Client: Which surface of the target does this minibinder cover? The target is a phycobilisome protein from Cyanobacteriota.

Target sequence: MTEPIPPITLPPSENPQLEGQWLQQRLLRWLDTEFIPEAVNQMIAQRAAQIFMRQRMEGENDLGSLVIAIVTEMQSFDFSKSFYGEFAIANAVSDLLLESLGIDRCCGQ

Starting binder: NGETEEERKRIVKQLNLAILFSTNKINAVKQLTKKAEEFLAAGDGPEEGKEKFRKQLAEAEDRIADYERRIAEYEAQKN

Modelled complex:
Amino acid sequence: MTEPIPPITLPPSENPQLEGQWLQQRLLRWLDTEFIPEAVNQMIAQRAAQIFMRQRMEGENDLGSLVIAIVTEMQSFDFSKSFYGEFAIANAVSDLLLESLGIDRCCGQ
Amino acid sequence: NGETEEERKRIVKQLNLAILFSTNKINAVKQLTKKAEEFLAAGDGPEEGKEKFRKQLAEAEDRIADYERRIAEYEAQKN
């Protein structure tokens, strides 16, 4: 019972626009370094950050709901020129958010 | 008591979140596996990219099995 469990609710956002900018930059760096840089990575990071920022502006702070929103809304994104898909992006976003809060990931790295 | 019930509800929510993350990781591995197979079947491309995709394919089945095991453990903890 010593392994930490991630929180399910983020603190209320003080500045959703700055959070969105932070997420976009961190997600782009992750995309470019995990396999290889791809031209589409900028648009992926922008779309995911826009979805996240809109949800936060609407008052959604539940991490699970935010992850579901990214998976759902990015199903319409054209990943044909990418090695990624909406599930990988949502997982990366959740990992980045948990890391920014100083929380160890629960699912065994 | 009320504290115990609220703590249990919080733990169940955290377990459901871990299940969601693990399920998404399985789906991500499956999507990347399909892309890796297409990339390698084409026979073109840089050798460094091919090696990364070969490694991804070699590890995919074990990674999926590991996440499936974790999901089963999380589901058991909810009971």
């Amino acid at each position: 019972m010593t392994e930490p469990i991630p929180p399910i609710t983020l603190p209320p956002s003080e500045n959703p626009q700055l959070e969105g900018q932070w997420l976009q930059q961190r997600l782009l760096r992750w995309l470019d370094t995990e396999f290889i840089p791809e031209a589409v990575n900028q648009m992926i990071a922008q779309r995911a950050a826009q979805i996240f920022m809109r949800q936060r502006m609407e008052g959604e702070n539940d991490l699970g709901s935010l992850v579901i929103a990214i998976v759902t809304e990015m199903q319409s994104f054209d990943f044909s020129k990418s090695f990624y898909g909406e599930f990988a992006i949502a997982n990366a976003v959740s990992d980045l958010l948990l890391e920014s809060l100083g929380i160890d990931r629960c699912c065994g790295q | 008591n009320g504290e115990t019930e609220e703590e249990r509800k919080r733990i169940v929510k955290q377990l459901n979140l871990a299940i969601l993350f693990s399920t998404n990781k399985i789906n991500a591995v499956k999507q990347l596996t399909k892309k890796a197979e297409e990339f390698l079947a084409a026979g073109d491309g840089p050798e460094e990219g091919k090696e990364k995709f070969r490694k991804q394919l070699a590890e995919a089945e074990d990674r999926i099995a590991d996440y499936e095991r974790r999901i089963a453990e999380y589901e058991a903890q909810k009971n």

Consultant: It lies across target helices bearing L63, I68, F87 and N91, and reaches loops carrying I5, I8, F35 and F83. The binder's first helix makes most of the contacts. Every structure and outcome here reflects how a prediction model sees the interface, and none is a laboratory measurement.

Client: With the starting binder as the baseline, what do Q14M and A28L do?

Consultant: Both are in the first helix, where Q14 rests on target I5 and I8, and A28 on target F87 and A88. This design is far less likely to bind, by the model. It has no reliable placement, so its contacts cannot tell us which mutation is responsible.

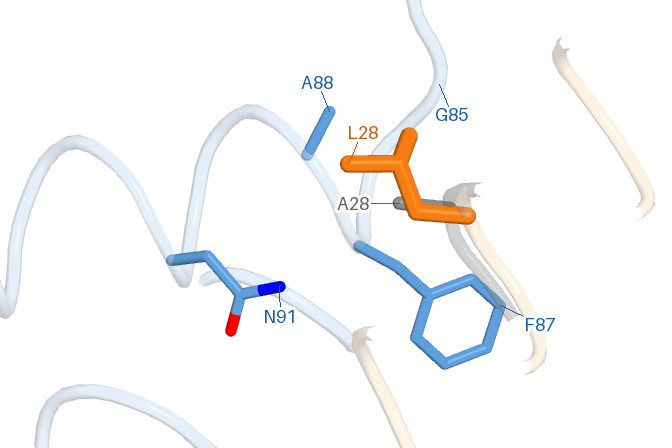
A28L laid onto the earlier pose, with the old side chain gray, the new one orange, and target G85, F87, A88 and N91 blue. These views use one predicted model apiece and draw its polar contacts as dashes; some don't hold up in repeat predictions, and the text doesn't count them.

Client: What about L17M with K35E?

Consultant: In the first helix, L17 touches target I8 and L63, while K35 lies against target F83 and hydrogen-bonds to the backbone of F79 and S82. The predicted effect is strongly negative, and no dependable complex emerges. Glutamate cannot donate hydrogen bonds to backbone carbonyls as lysine does, a plausible cause, though L17M may contribute.

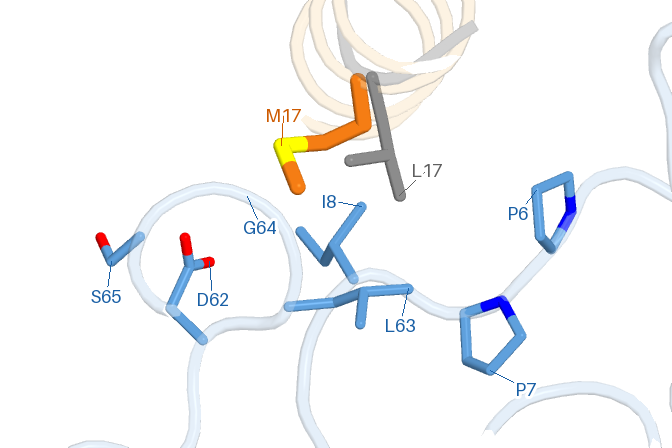
L17M laid onto the earlier pose, near target I8, D62 and L63.

Client: And R70Q alone?

Consultant: R70, in the second helix, leans on target C107 and bonds to its backbone. Predicted affinity is about the same, so the baseline stays. Q70 makes no lasting contact, while binder F21 picks up target V67. The arginine's bond appears dispensable.

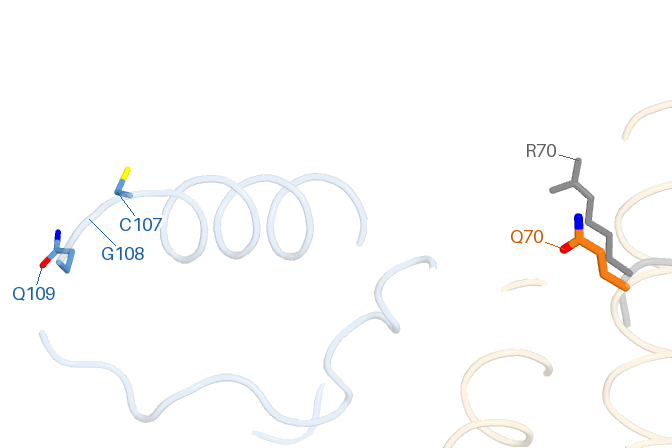
R70Q beside target C107, G108 and Q109.

Client: How does F21L fare?

Consultant: F21, midway along the first helix, sits against target L63 and S94. The mutation is predicted to be helpful, and this becomes the baseline. L21 only grazes target V67, N91, S94 and C107, and binder Q14 loses target I8. Added contact does not explain the gain; perhaps the smaller side chain lets the helix settle more easily.

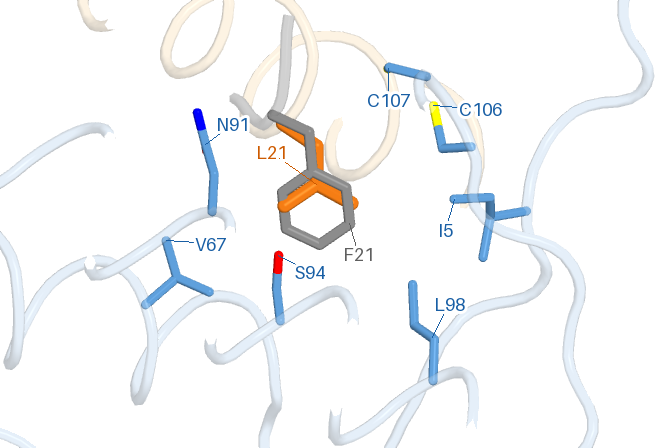
F21L among target V67, N91, S94 and C107.

Client: What does A28L do by itself?

Consultant: It replaces the methyl group facing target F87 and A88. Predicted affinity is far lower, with no trustworthy bound arrangement. Leucine is probably too large for such a close approach, which could also account for the result with Q14M.

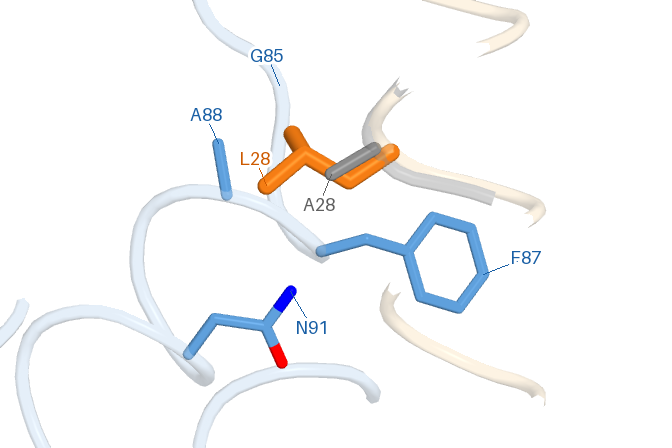
A28L laid onto the earlier pose, facing target F87 and A88.

Client: Suppose L21Y is paired with K35L?

Consultant: Binder L21 lightly brushes the patch around target V67, and K35 bonds to the target backbone at F79 and S82. The pair is expected to hurt greatly, and the model cannot place the binder with confidence. Tyrosine may crowd its site and leucine cannot make lysine's bonds, so either could be responsible.

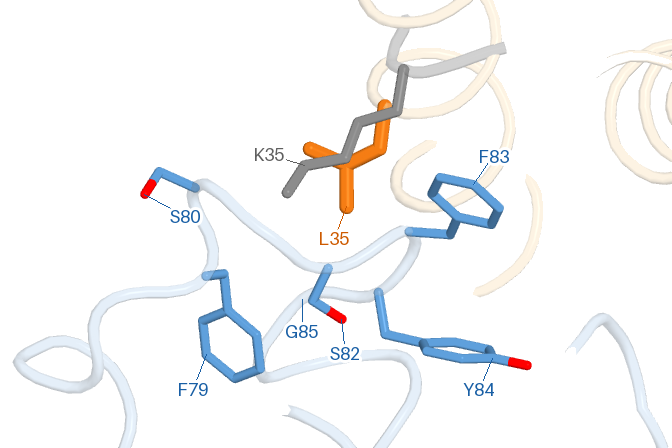
K35L by target F79, S82 and F83.

Client: What happens with I11R and L32Q?

Consultant: Both lie in the first helix. I11 has no stable target partner, and L32 meets target F35 and F83. The predicted effect is strongly positive, and both join the baseline. R11 also lacks a partner, while Q32 keeps only F83. Binder L21 gains target V67 and takes over from N24 in making a backbone hydrogen bond with target N91. Binder Q14 regains target I8, and binder F39 leaves F83. Glutamine may seat the helix better, but its effect is not separated from the arginine's.

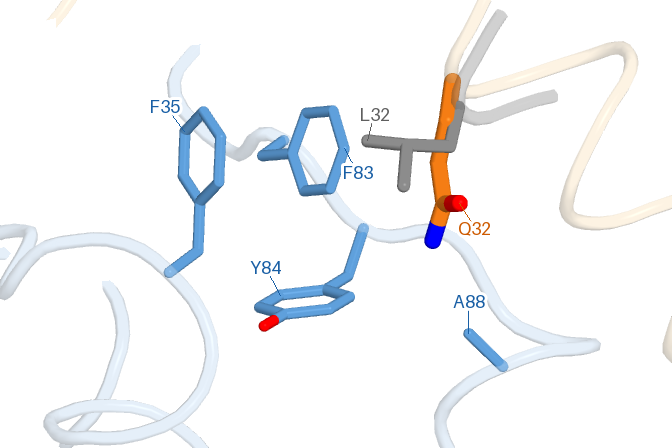
L32Q with target F35, F83, Y84 and A88.

Client: And R10I with N27T?

Consultant: On the first helix, R10 skims target I8 and N27 rests on target F87. By the model, this design is less likely to bind. I10 has no steady contact and T27 still meets F87, but binder L20 loses target G64 and V67, and binder Q31 loses its bond to target E86. That suggests a shift of the helix, which either mutation might cause.

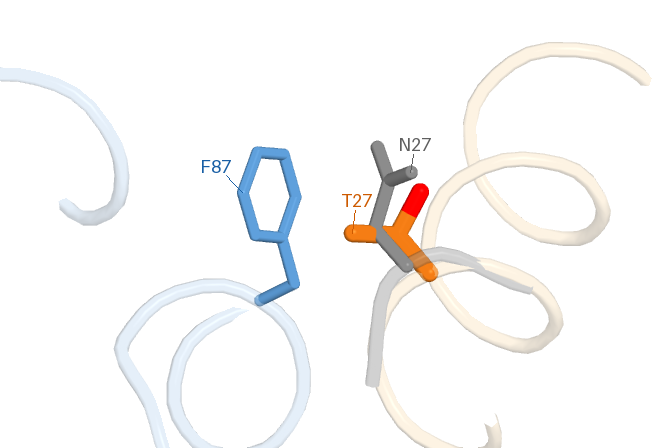
N27T against target F87.

Client: What comes of Q32Y with K35L?

Consultant: Binder Q32 and K35 both touch target F83, and the lysine also bonds to that loop's backbone. Predicted affinity is much lower. Y32 makes only faint contact with target F35 and F83, while L35 keeps F83 without the hydrogen bonds. Losing those bonds is a likely cause, though tyrosine's bulk may matter too.

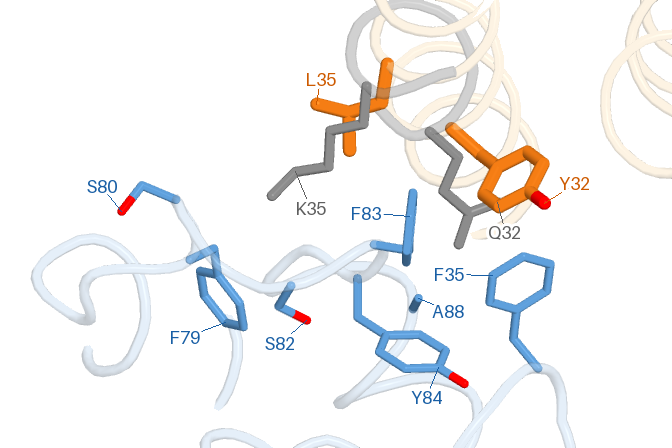
K35L and Q32Y near target F35, F79, S82 and F83.

Client: How about Q14G and F53S?

Consultant: Binder Q14 contacts target I5 and I8, and F53, in the second helix, contacts target F35 and F83. The pair is expected to help, and it is carried into the baseline. Both smaller residues hardly reach the target. Binder R10 and K13 now meet target P7, and Q32 adds target Y84, although L17 loses target L63. Removing bulk may let neighbors settle differently, but neither mutation can be credited alone.

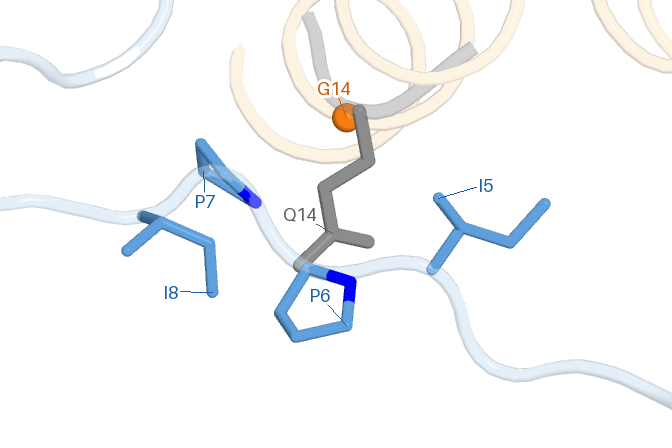
Q14G alongside target I5, P6, P7 and I8.

Client: What do N27H and Q56F do?

Consultant: Binder N27 lies on target F87, and Q56, in the second helix, on target F83. The predicted effect is neutral, leaving the baseline as it is. Each new ring keeps the same partner, so matching these phenylalanines with aromatic side chains seems to add little.

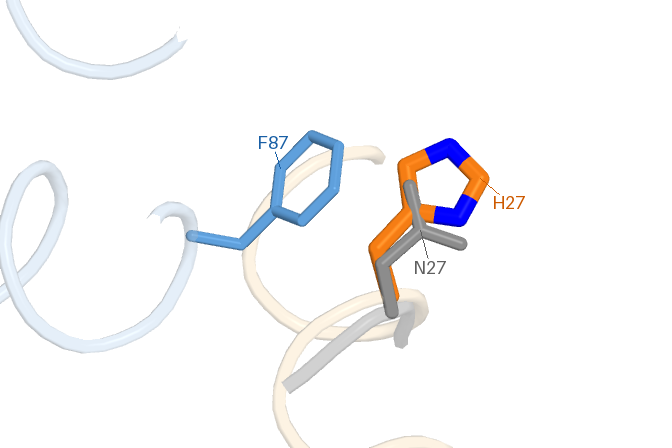
N27H next to target F87.

Client: And F39R?

Consultant: F39, late in the first helix, now covers target F35 and I36. The mutation is predicted to be harmless, without a gain, and is not kept. R39 touches target F35 and F83 and forms a salt bridge with target E38, perhaps making up for the lost ring.

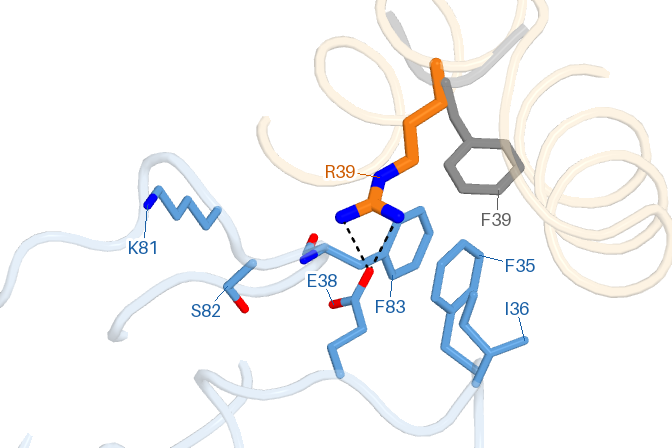
F39R among target F35, I36, E38 and F83.

Client: What about Q32H with E48D?

Consultant: Binder Q32 sits against target F83 and Y84, and E48, early in the second helix, against target I36. Predicted affinity is lower. H32 keeps both partners, but the shorter D48 scarcely reaches I36. Around target N91, binder L21 loses its bond and N24 trades its side-chain bond for a backbone one. These contacts do not single out a cause.

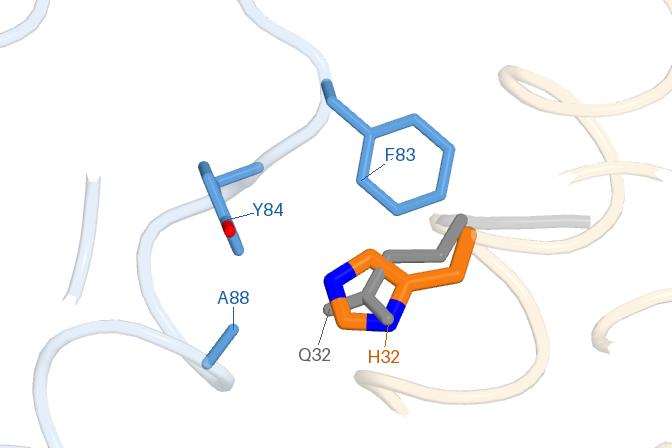
Q32H with target F83, Y84 and A88.

Client: And E48I at that same position?

Consultant: This also replaces the glutamate touching target I36. The design is about as likely to bind, by the model, and the baseline holds. I48 only brushes I36, while binder L21 gains target C107. Close contact from position 48 seems unnecessary, which points tentatively to Q32H in the previous design.

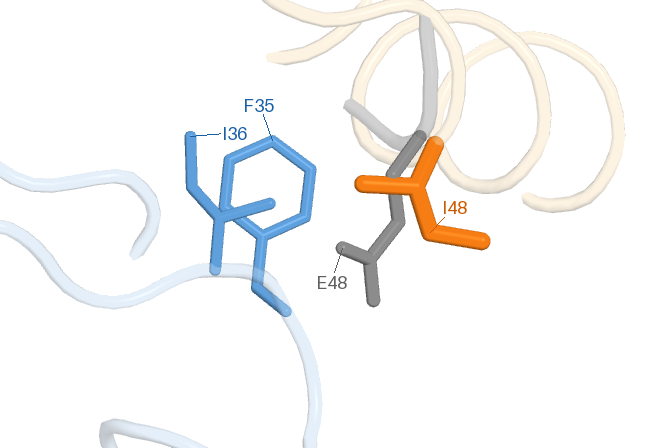
E48I near target F35 and I36.

Client: How do K25H and N27H fare together?

Consultant: In the first helix, K25 grazes target N91, D95 and Q109, and N27 meets target F87. Predicted affinity is essentially unchanged, so neither is adopted. H25 hydrogen-bonds to N91 and H27 keeps F87, but binder Q31 loses its hold on that ring. The gain and loss may cancel.

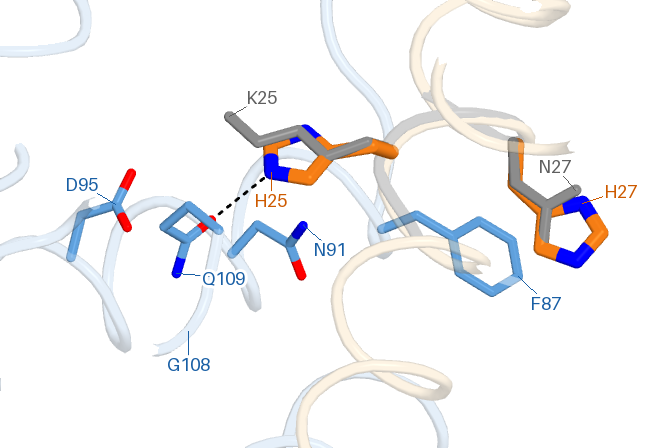
K25H and N27H with target F87, N91, D95 and Q109.

Client: What happens with G14F and Q77L?

Consultant: Binder G14 is just within reach of target I5, P6 and P7, as Q77, at the end of the second helix, is of target E3. The pair is expected neither to help nor to hurt, and is left out. F14 rests on P6 and L77 has no lasting partner. Binder R10 and K13 lose P7, with K13 moving to target I8, so this loop appears to accept alternative packing.

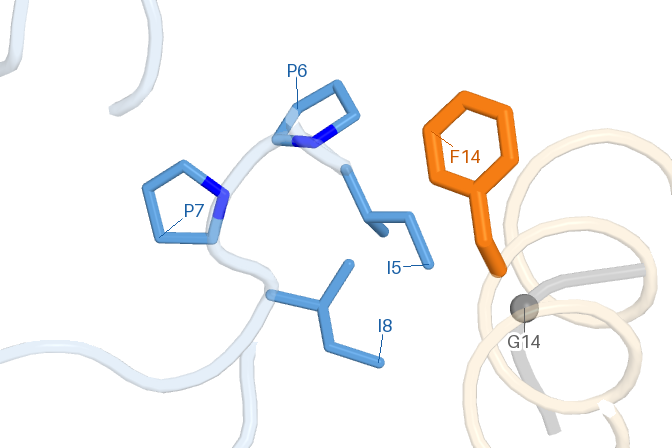
G14F alongside target I5, P6, P7 and I8.

Client: And Q32M with S53N?

Consultant: Binder Q32 touches target F83 and Y84, while S53 skims target F35 and F83. This combination is predicted to be very harmful. M32 keeps both partners, N53 meets F35, and the bonds to target N91 rearrange as they do with Q32H. A similar rearrangement is harmless with N27H and Q56F, so the contacts leave the drop unexplained. Glutamine's polar amide may matter, but S53N cannot be excluded.

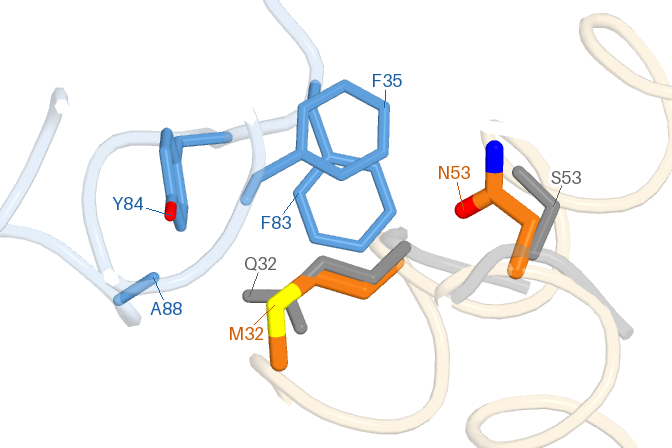
Q32M and S53N near target F35, F83 and Y84.

Client: What do A28T and Q77L do?

Consultant: Binder A28 faces target F87 and A88, and Q77 lightly meets target E3. The predicted effect is negligible, and the baseline remains. T28 touches A88 and hydrogen-bonds to its backbone, while L77 grazes target T2. Threonine's smaller size and hydroxyl may explain why it fits where leucine apparently does not.

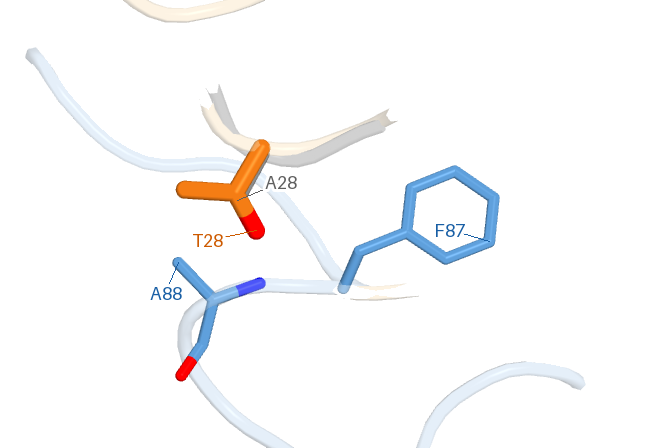
A28T facing target F87 and A88.

Client: How about L20H with Y67T?

Consultant: L20, in the first helix, covers target G64, V67 and I68. Y67, in the second, bonds to the backbone of target Q109. Predicted affinity is about level, and neither is retained. H20 keeps V67 and I68, while T67 has no steady contact. Histidine's ring apparently substitutes for leucine, and the tyrosine's bond seems expendable.

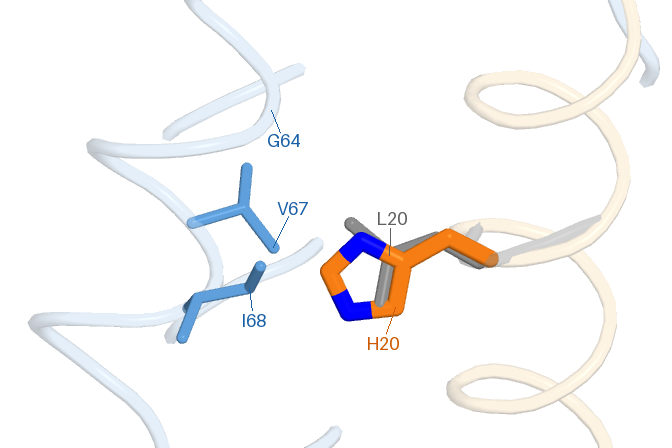
L20H against target G64, V67 and I68.

Client: Which design ranks best overall?

Consultant: The one carrying I11R, Q14G, F21L, L32Q and F53S, which by the model is far more likely to bind than the starting binder.

Its sequence: NGETEEERKRRVKGLNLAILLSTNKINAVKQQTKKAEEFLAAGDGPEEGKEKSRKQLAEAEDRIADYERRIAEYEAQKN

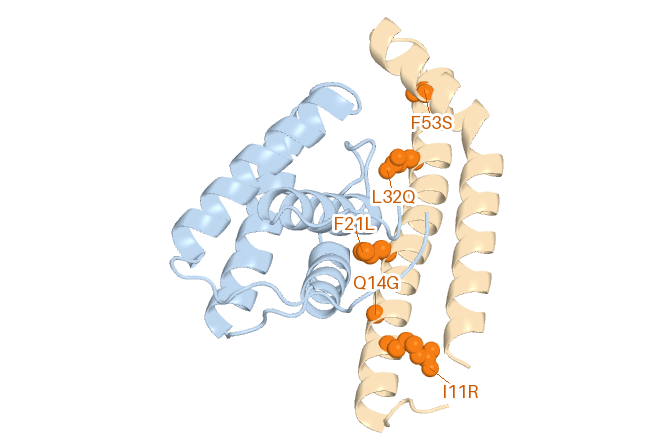
The whole final complex, with the target pale blue, the binder pale orange, and side chains that differ from the start as orange spheres.

Client: So what does this target want from a binder?

Consultant: The predictions favor a first helix lying close along target V67, N91, F87 and F83. At binder position 21 they prefer leucine to phenylalanine, with N24 and Q31 supplying hydrogen bonds to target N91 and E86. Position 28 needs a small side chain, alanine or threonine. They also favor glutamine at 32, against target F83 and Y84, and lysine at 35, donating hydrogen bonds to the target backbone, although both preferences rest on paired mutations.

Binder positions 14, 39, 48, 67 and 70 look more tolerant, and an extra salt bridge or hydrogen bond need not raise predicted affinity. The predictions argue against leucine at 28, a large aromatic at 21, and replacing Q32 or K35.